The target was the bacterial large ribosomal subunit protein uL13.

Target sequence: MKTSLAKKEEVNTVWYLIDATDMVLGRLSTTIANKLRGKDKPCFSPHMDCGDHVIVINTDKIKMTGTKEQSKMYARHSGYPSGFREESAEVLKGRKPTKLLELSVKGMLPKNKLRDNFMKKLKLYPGEEHEHKAQNPVKLDV

Starting binder sequence: NILEKILKKLIKKLNKQMSILEKLAEKEDYYFYKGDKEKREKVLKKIMKVLVKMEKILDKIYDTIIEIMEAERKGDKEELLNQ

In silico complex, binder last:
């Protein structure tokens, strides 16, 4: 039976999967930022966000100078001992390598209204598991 | 409080590095589209230096926050013992 092409939907959004294990932060961050923006796409449109989605796994294993540090978060402080609440300590226990990667990518994106949209397409996972298998992500070697 | 002043300065330094990173990223874009590989590589090296600085500042921020938490815990314990 011959199948004919009746309609073609133009979907040029890709989901990339990057394993951050032992990767150098600078190269990783620039590659992620380029994919989020769609910088290499020939059909780039200034009217629409045509960037790709990027999944990064093992963000806790990024090669770092200090290694094994938690993610940075802005802490509230006061001269009173109860100024550090349980929620502030919980935030401090976040993964530093993951936060550093987030800040690095954010700093490499254009400082405009679209930056938040680009950052929403970035999915960071400190372990090997992620939630996007249905999207059939394409492994990207950085 | 001296630790809180140190933390505030470190956060200010981090935000300054973020601003520098944003400006370097604009330069990297410019040379990428212009096709100037040599100047683009120079900017990428500067970007990597800024990222290393950001990592070191973040380390110090976390260390300072931990010191603040420990100092508050010790102060509470000493106050209870003095009553």
């Amino acid at each position: 039976m011959k199948t004919s092409l009746a309609k073609k939907e133009e979907v040029n959004t890709v989901w990339y999967l990057i394993d951050a294990t032992d990767m150098v932060l600078g190269r990783l961050s620039t590659t992620i930022a380029n994919k989020l923006r769609g910088k290499d796409k020939p059909c780039f449109s200034p009217h629409m966000d045509c960037g790709d989605h990027v999944i990064v796994i093992n963000t806790d294993k990024i090669k770092m100078t200090g290694t094994k540090e938690q993610s940075k978060m802005y802490a509230r402080h006061s001269g009173y001992p109860s100024g550090f609440r349980e929620e502030s300590a919980e935030v401090l226990k976040g993964r530093k390598p993951t936060k550093l990667l987030e800040l690095s990518v954010k700093g490499m994106l254009p400082k405009n209204k679209l930056r938040d949209n680009f950052m929403k397409k970035l999915k960071l996972y400190p372990g090997e598991e992620h939630e996007h298998k249905a999207q059939n992500p394409v492994k990207l070697d950085v | 409080n001296i630790l809180e002043k140190i933390l505030k300065k470190l956060i200010k330094k981090l935000n300054k590095q973020m601003s520098i990173l944003e400006k370097l990223a604009e330069k990297e874009d410019y040379y990428f589209y212009k096709g100037d590989k040599e100047k683009r590589e120079k900017v990428l090296k500067k970007i990597m230096k800024v990222l290393v600085k950001m990592e070191k500042i973040l380390d110090k921020i976390y260390d300072t926050i931990i010191e603040i938490m420990e100092a508050e815990r010790k102060g509470d314990k000493e106050e209870l013992l003095n009553q």

All structures and all changes in binding described here came from computation, and none was measured.

The first candidate changed the binder's Glu4 to Asp, Leu21 to Ile and Ala25 to Leu. Predicted binding was much weaker, and the starting sequence remained the working design. Glu4 had made no lasting contact, but Leu21 had rested against the target's Ser104, Gly107 and Met108, and Ala25 against Met108. The candidate could not be placed reliably on the target. A β-branched residue at 21 or a larger one at 25 may have crowded this close fit.

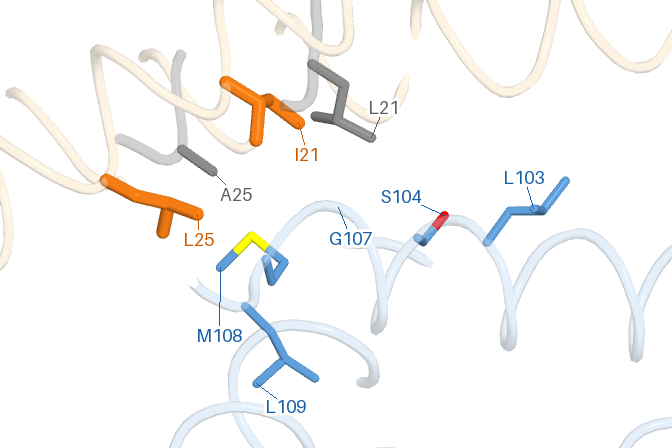
Leu21 to Ile and Ala25 to Leu near target Ser104, Gly107 and Met108, with old side chains gray, new ones orange and target residues blue. These views use one predicted model apiece and draw its polar contacts as dashes; the discussion ignores those that don't recur across predictions.

Phe32 to Trp was combined with Leu44 to Tyr. The calculation favored this pair, which became the working design. Trp32 lay against the target's Lys39, as Phe had, perhaps offering a broader ring to the lysine's aliphatic stem. Position 44 exchanged a glancing contact with target Thr30 for equally light ones with Gly26 and Arg27, and binder Arg73 gained packing on target Phe84. These modest differences did not show which mutation mattered.

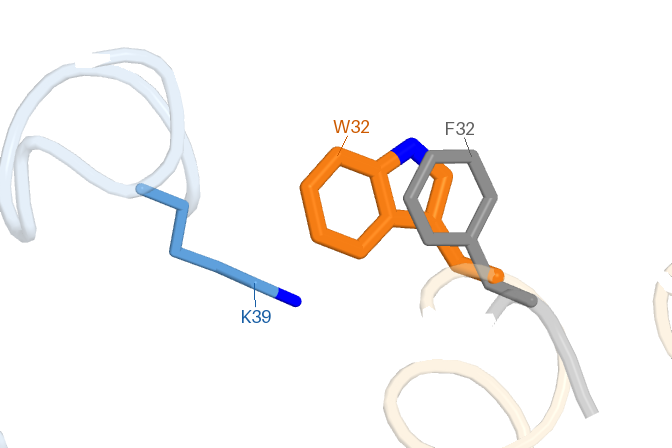
Phe32 to Trp beside target Lys39, with the old binder superposed on the new pose.

With Asp59 to Arg and Ile66 to Leu, the modelled interaction became far weaker. Asp59 had formed a salt bridge with the target's Lys96, and Ile66 had packed on its Ala89, Leu92 and Lys93. Neither replacement held a contact. The binder shifted, and its Glu55 lost hydrogen bonds to target Thr65 and Gly66. Placing a positive charge opposite Lys96 was a plausible cause, although Leu66 may have contributed.

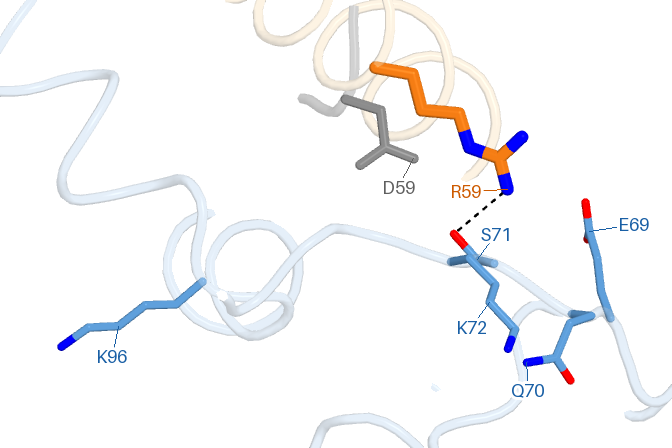
Asp59 to Arg, shown with target Glu69, Lys72 and Lys96.

A candidate carrying Leu21 to Lys, Glu22 to Asp and Glu70 to Gln was less likely to bind, by the model. It adopted a different pose. Lys21 gave up leucine's nonpolar packing and hydrogen-bonded to the target backbone at Gly107 and Leu109. Asp22 reached the backbone of target Lys111 but lacked the former salt bridge to Arg115. Gln70 bonded to target Ser71, whereas Glu70 had paired with Arg85. The new hydrogen bonds apparently did not repay the lost packing and charge pairs.

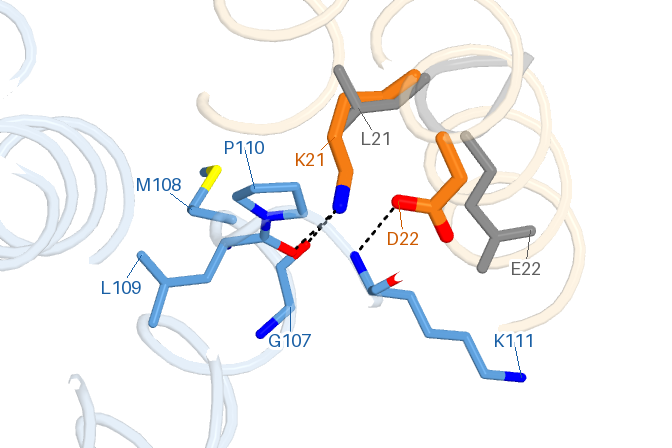
Leu21 to Lys and Glu22 to Asp near target Gly107, Leu109 and Lys111, with the old binder superposed on the new pose.

Leu14 to Glu, Leu21 to Tyr and Arg73 to Lys were introduced together. The calculation strongly disfavored them and gave no dependable pose. Leu14 had only grazed the target's Leu103, and Arg73 had lain on its Phe84 and Arg85. Leu21 was again a likely source of the loss, since a tyrosine ring might not fit the space beside target Gly107 and Met108.

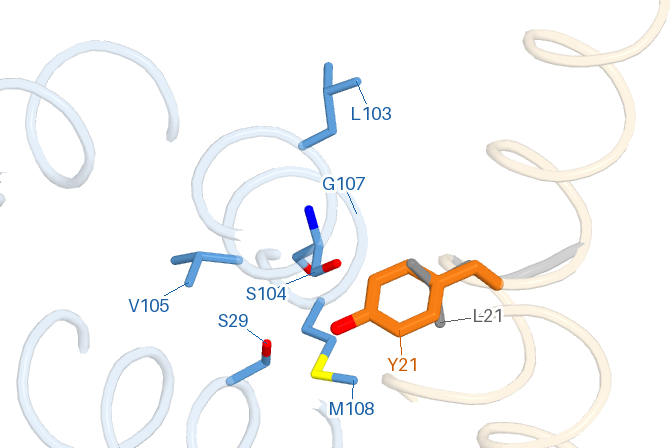
Leu21 to Tyr near target Ser104, Gly107 and Met108, with the candidate superposed on the earlier pose.

Another candidate changed Met48 to Pro, Leu51 to Ile and Ile65 to Pro, all in the binder's second helix. Predicted binding was weaker. The prolines lost the contacts of Met48 with target Gly26 and of Ile65 with target Leu92, while Ile51 kept the target's Leu25 and Ser104 but lost Met108. The pose shifted, and a new salt bridge from binder Glu22 to target Lys111 did not compensate. Proline lacks the amide hydrogen needed within a helix, so distortion was a reasonable explanation.

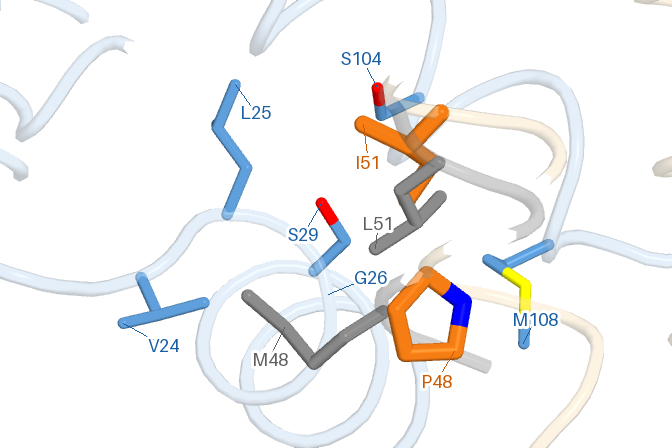
Leu51 to Ile and Met48 to Pro near target Leu25, Gly26, Ser104 and Met108.

Glu41 to Asp, Leu51 to Arg and Asp59 to Glu made the binder much less likely to bind, by the model. No convincing complex emerged. Glu41 had held no steady contact, and Glu at 59 preserved the charge that had paired with target Lys96. Suspicion therefore fell mainly on Arg51, which put a long, charged side chain where leucine had nestled among the target's Leu25, Ser104 and Met108.

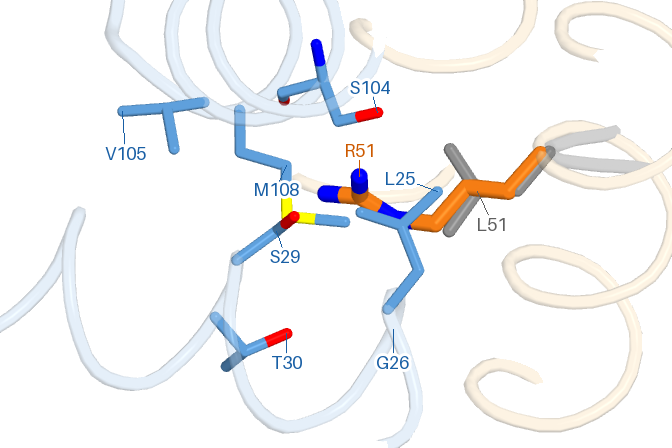
Leu51 to Arg near target Leu25, Ser104 and Met108, with the candidate superposed on the earlier pose.

When Met18 to Arg was paired with Glu28 to Asn, the modelled interaction weakened sharply. The binder's placement became uncertain. Met18 had packed on the target's Leu103 and Lys106, whereas Glu28 had no persistent partner in the working design. Arginine may have been repelled by Lys106, and removing an acid would have compounded the charge mismatch with this basic surface.

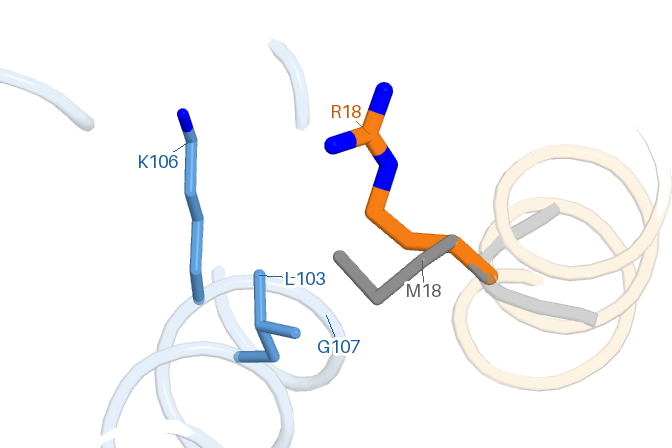
Met18 to Arg near target Leu103, Lys106 and Gly107, with the candidate superposed on the earlier pose.

Glu41 to Trp with Arg73 to Lys left predicted binding essentially unchanged, and the working design was retained. Neither residue at 41 engaged the target steadily. Lys73 still packed on target Arg85 but no longer reached Phe84. That contact thus seemed dispensable, and Lys73 was unlikely to explain the earlier loss alongside Glu14 and Tyr21.

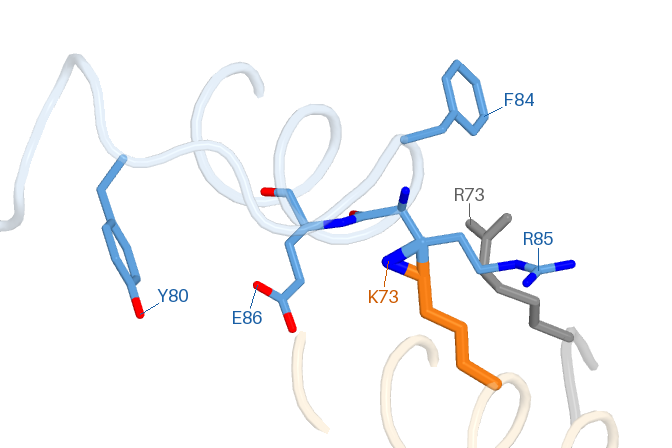
Arg73 to Lys beside target Phe84 and Arg85.

The next candidate contained Tyr44 to Leu, Met54 to Phe and Glu55 to Lys. It was heavily disfavored by the calculation. Glu55 had hydrogen-bonded to the target's Thr65 and to the backbone of Thr65 and Gly66. Lys55 still packed on target Met64 and Leu100 but made none of those bonds, as expected when an acceptor is replaced by a donor. Phe54 touched target Leu100 as well as Leu103, Leu44 again brushed Thr30, and binder Leu58 lost target Lys96. The missing hydrogen bonds were the most evident explanation, though their effect was not isolated.

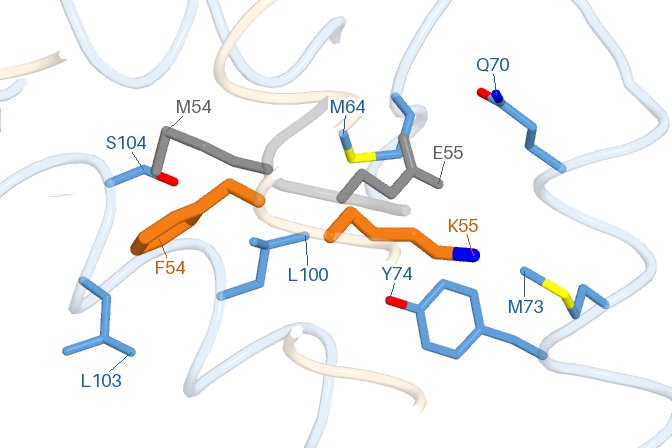
Glu55 to Lys and Met54 to Phe near target Met64, Leu100 and Leu103.

Asp29 to Leu, Met48 to Gln and Leu51 to Ile were then tested together. Predicted binding was stronger, and this candidate became the working design. Leu29 traded salt bridges with the target's Arg37 and Lys39 for packing on Lys39 and Phe44, while binder Glu26 took over the pairing with Arg37. Gln48 lay against target Val24 and hydrogen-bonded to the backbone of Gly26, which methionine's side chain could not do. Ile51 contacted target Leu25, Leu100 and Ser104. Binder Glu22 lost its bridge to target Arg115 but bonded to the Lys111 backbone. No single mutation could be credited, although the result suggested that the prolines, rather than Ile51, had caused the earlier loss.

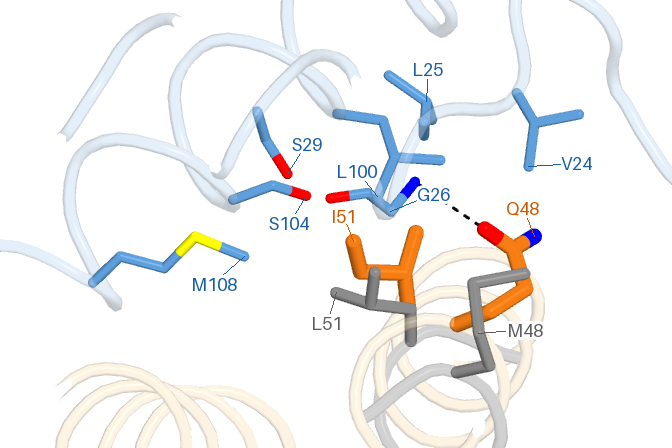
Leu51 to Ile and Met48 to Gln near target Val24, Leu25, Gly26, Leu100 and Ser104.

Following Met18 to Tyr and Ile66 to Lys, the modelled interaction grew weaker. Met18 had spanned the target's Leu103, Lys106 and Gly107, but the more rigid tyrosine reached only Leu103. Lys66 lost isoleucine's packing on target Ala89 and Lys93, possibly through repulsion by that lysine. Binder Leu58 also lost contact with target Lys96 and Lys99, so packing diminished on both binder helices.

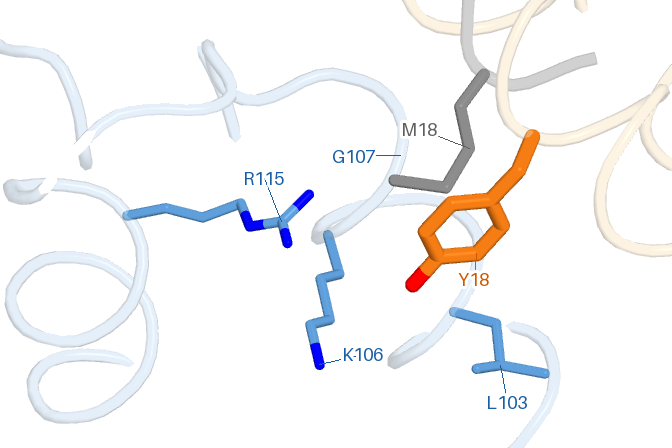
Met18 to Tyr near target Leu103, Lys106 and Gly107.

The calculation was largely indifferent to Asn1 to Gly with Arg40 to Gln, and neither was kept. Position 1 had no steady contact in either form. Gln40 removed a positive charge that had sat near the target's Lys39 but gained no partner. Any repulsion there had presumably been mild.

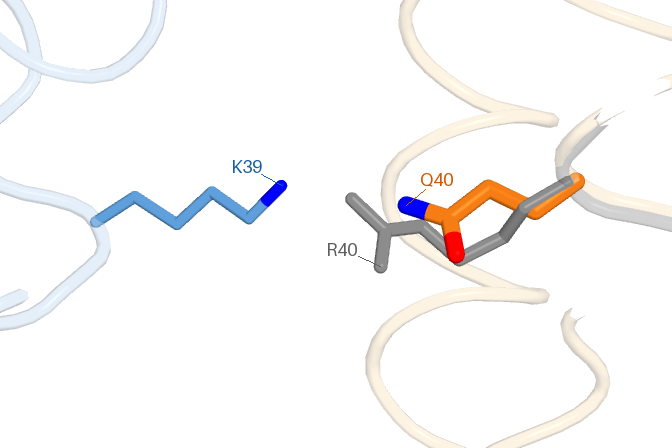
Arg40 to Gln beside target Lys39.

A candidate with Met18 to Gln and Ile66 to Trp was about as likely to bind as the working design, by the model, and did not replace it. Gln18 kept contact with the target's Gly107 and hydrogen-bonded to the backbone of Leu103. Trp66 packed on target Ser88 and Leu92 instead of Ala89 and Lys93. Both neutral residues found substitute contacts, which may explain why they fared better than Tyr18 and Lys66.

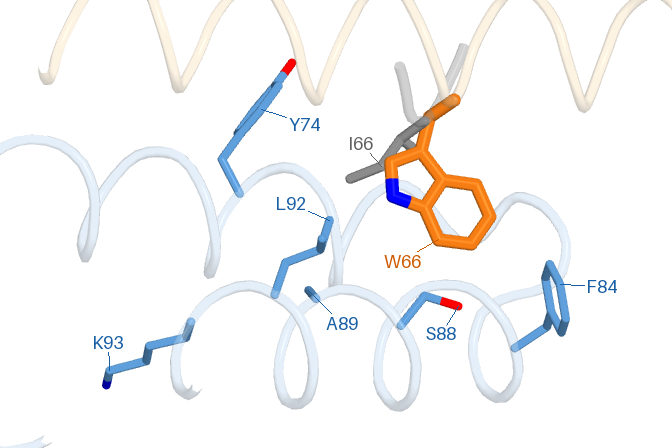
Ile66 to Trp near target Ser88, Ala89, Leu92 and Lys93.

Leu29 to Ala and Trp32 to Tyr produced no clear change in predicted binding and were not carried forward. Ala29 lost the target's Phe44 and only skimmed Lys39, Tyr32 made no steady contact, and binder Glu28 lost its hydrogen bond to target Asn34. The contacts did not explain this tolerance, which argued against Leu29 or Trp32 being essential.

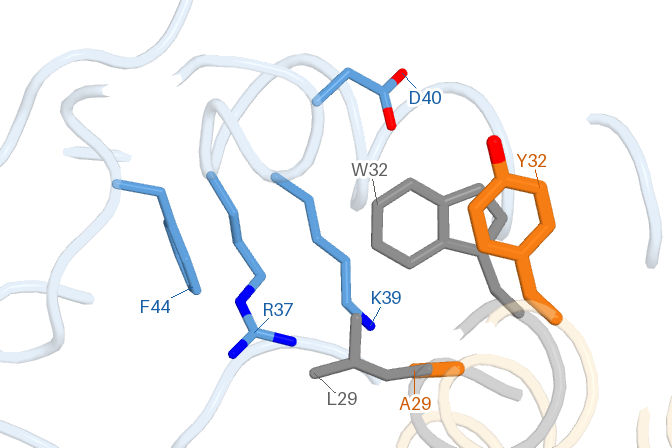
Leu29 to Ala and Trp32 to Tyr near target Lys39 and Phe44.

The combination of Leu21 to Ile, Glu22 to Phe and Leu29 to Pro was disfavored by the calculation. Ile21 retained the target's Gly107 and Met108 but lost Ser104. Phe22 packed on target Met108, Leu109 and Pro110, yet could not reproduce glutamate's salt bridge and hydrogen bond to Lys111. Pro29 made no lasting contact, and binder Glu28 and Trp32 both lost target Lys39. Since alanine had been tolerated at 29, any harm from proline probably involved the helix backbone.

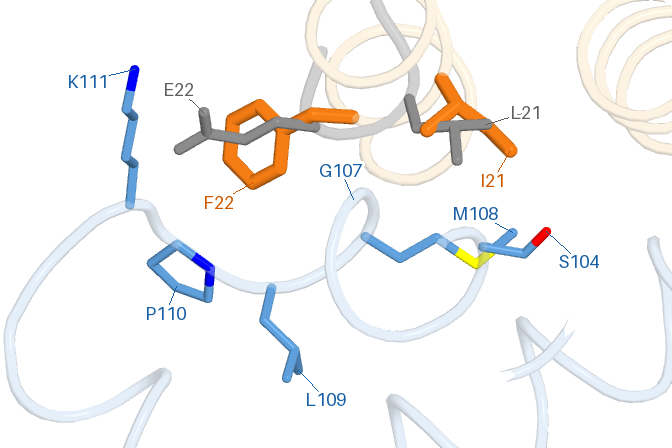
Glu22 to Phe and Leu21 to Ile near target Ser104, Met108, Pro110 and Lys111.

With Ala25 to Leu, Glu28 to Lys and Ile66 to Val, predicted binding fell steeply. No trustworthy pose was obtained. Glu28 had packed on the target's Thr30, hydrogen-bonded to Asn34 and paired with Lys39, so lysine would have turned an attraction into a repulsion. Leu25 may again have crowded target Met108. Val66, a small change at a position that had accepted tryptophan, seemed a less likely cause.

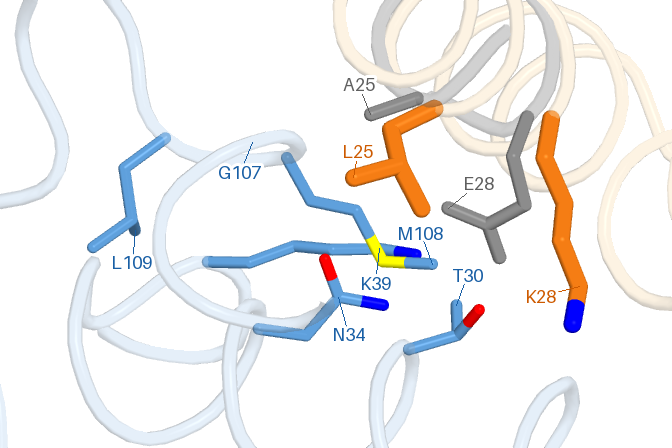
Glu28 to Lys and Ala25 to Leu near target Asn34, Lys39 and Met108, with the candidate superposed on the earlier pose.

Met18 to Tyr, Glu28 to Gln and Ile51 to Trp gave a much weaker modelled interaction. The binder had no well-defined position on the target. Tryptophan was probably too large for the space Ile51 had filled among the target's Leu25, Leu100 and Ser104. Gln28 also lacked the charge to pair with target Lys39, and Tyr18 had previously made fewer contacts than methionine.

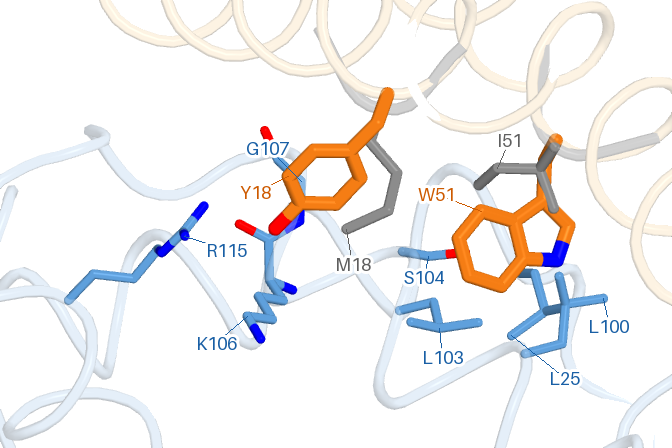
Ile51 to Trp and Met18 to Tyr near target Leu25, Leu100, Leu103 and Ser104, with the candidate superposed on the earlier pose.

The best design overall carried Asp29 to Leu, Phe32 to Trp, Leu44 to Tyr, Met48 to Gln and Leu51 to Ile. Its predicted binding was far stronger than that of the starting design, and its interface was modelled with confidence.

Final binder sequence: NILEKILKKLIKKLNKQMSILEKLAEKELYYWYKGDKEKREKVYKKIQKVIVKMEKILDKIYDTIIEIMEAERKGDKEELLNQ

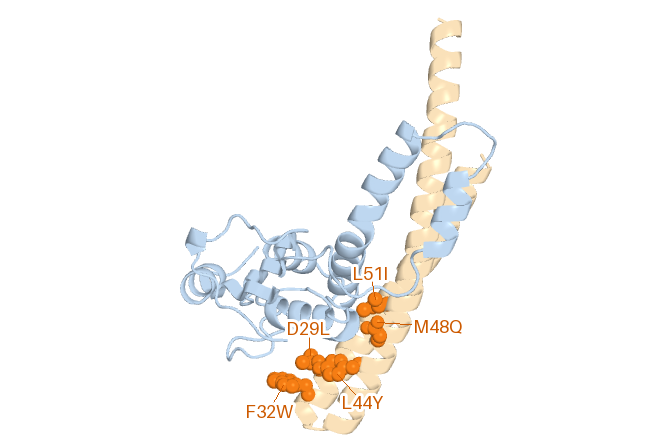
The whole final complex, with the target pale blue, the binder pale orange and side chains that differ from the start as orange spheres.

Taken together, the predictions favored a closely fitted nonpolar core against the target's Leu25, Leu100, Leu103, Ser104, Gly107 and Met108. The binder supplied it through Leu21, a small Ala25, Ile or Leu at 51, and Met54, with a flexible, neutral Met or Gln at 18. Its Leu58, Tyr62 and Ile66 extended the packing along the target helix from Ala89 to Leu100. Around this core, the favored design placed acids opposite the target's basic residues: Glu22 at Lys111, Glu26 at Arg37, Glu28 at Lys39 and Asp59 at Lys96. Binder Glu55 and Gln48 added hydrogen bonds to the target backbone at Thr65 and Gly66, and at Gly26, respectively. Binder positions 1, 29, 32, 40, 41 and 73 appeared more permissive. Although every mutation was tested in combination, the calculations argued against bulky residues at binder positions 21, 25 and 51, prolines within the helices, and positive charges at 18, 21, 28, 51, 55, 59 and 66.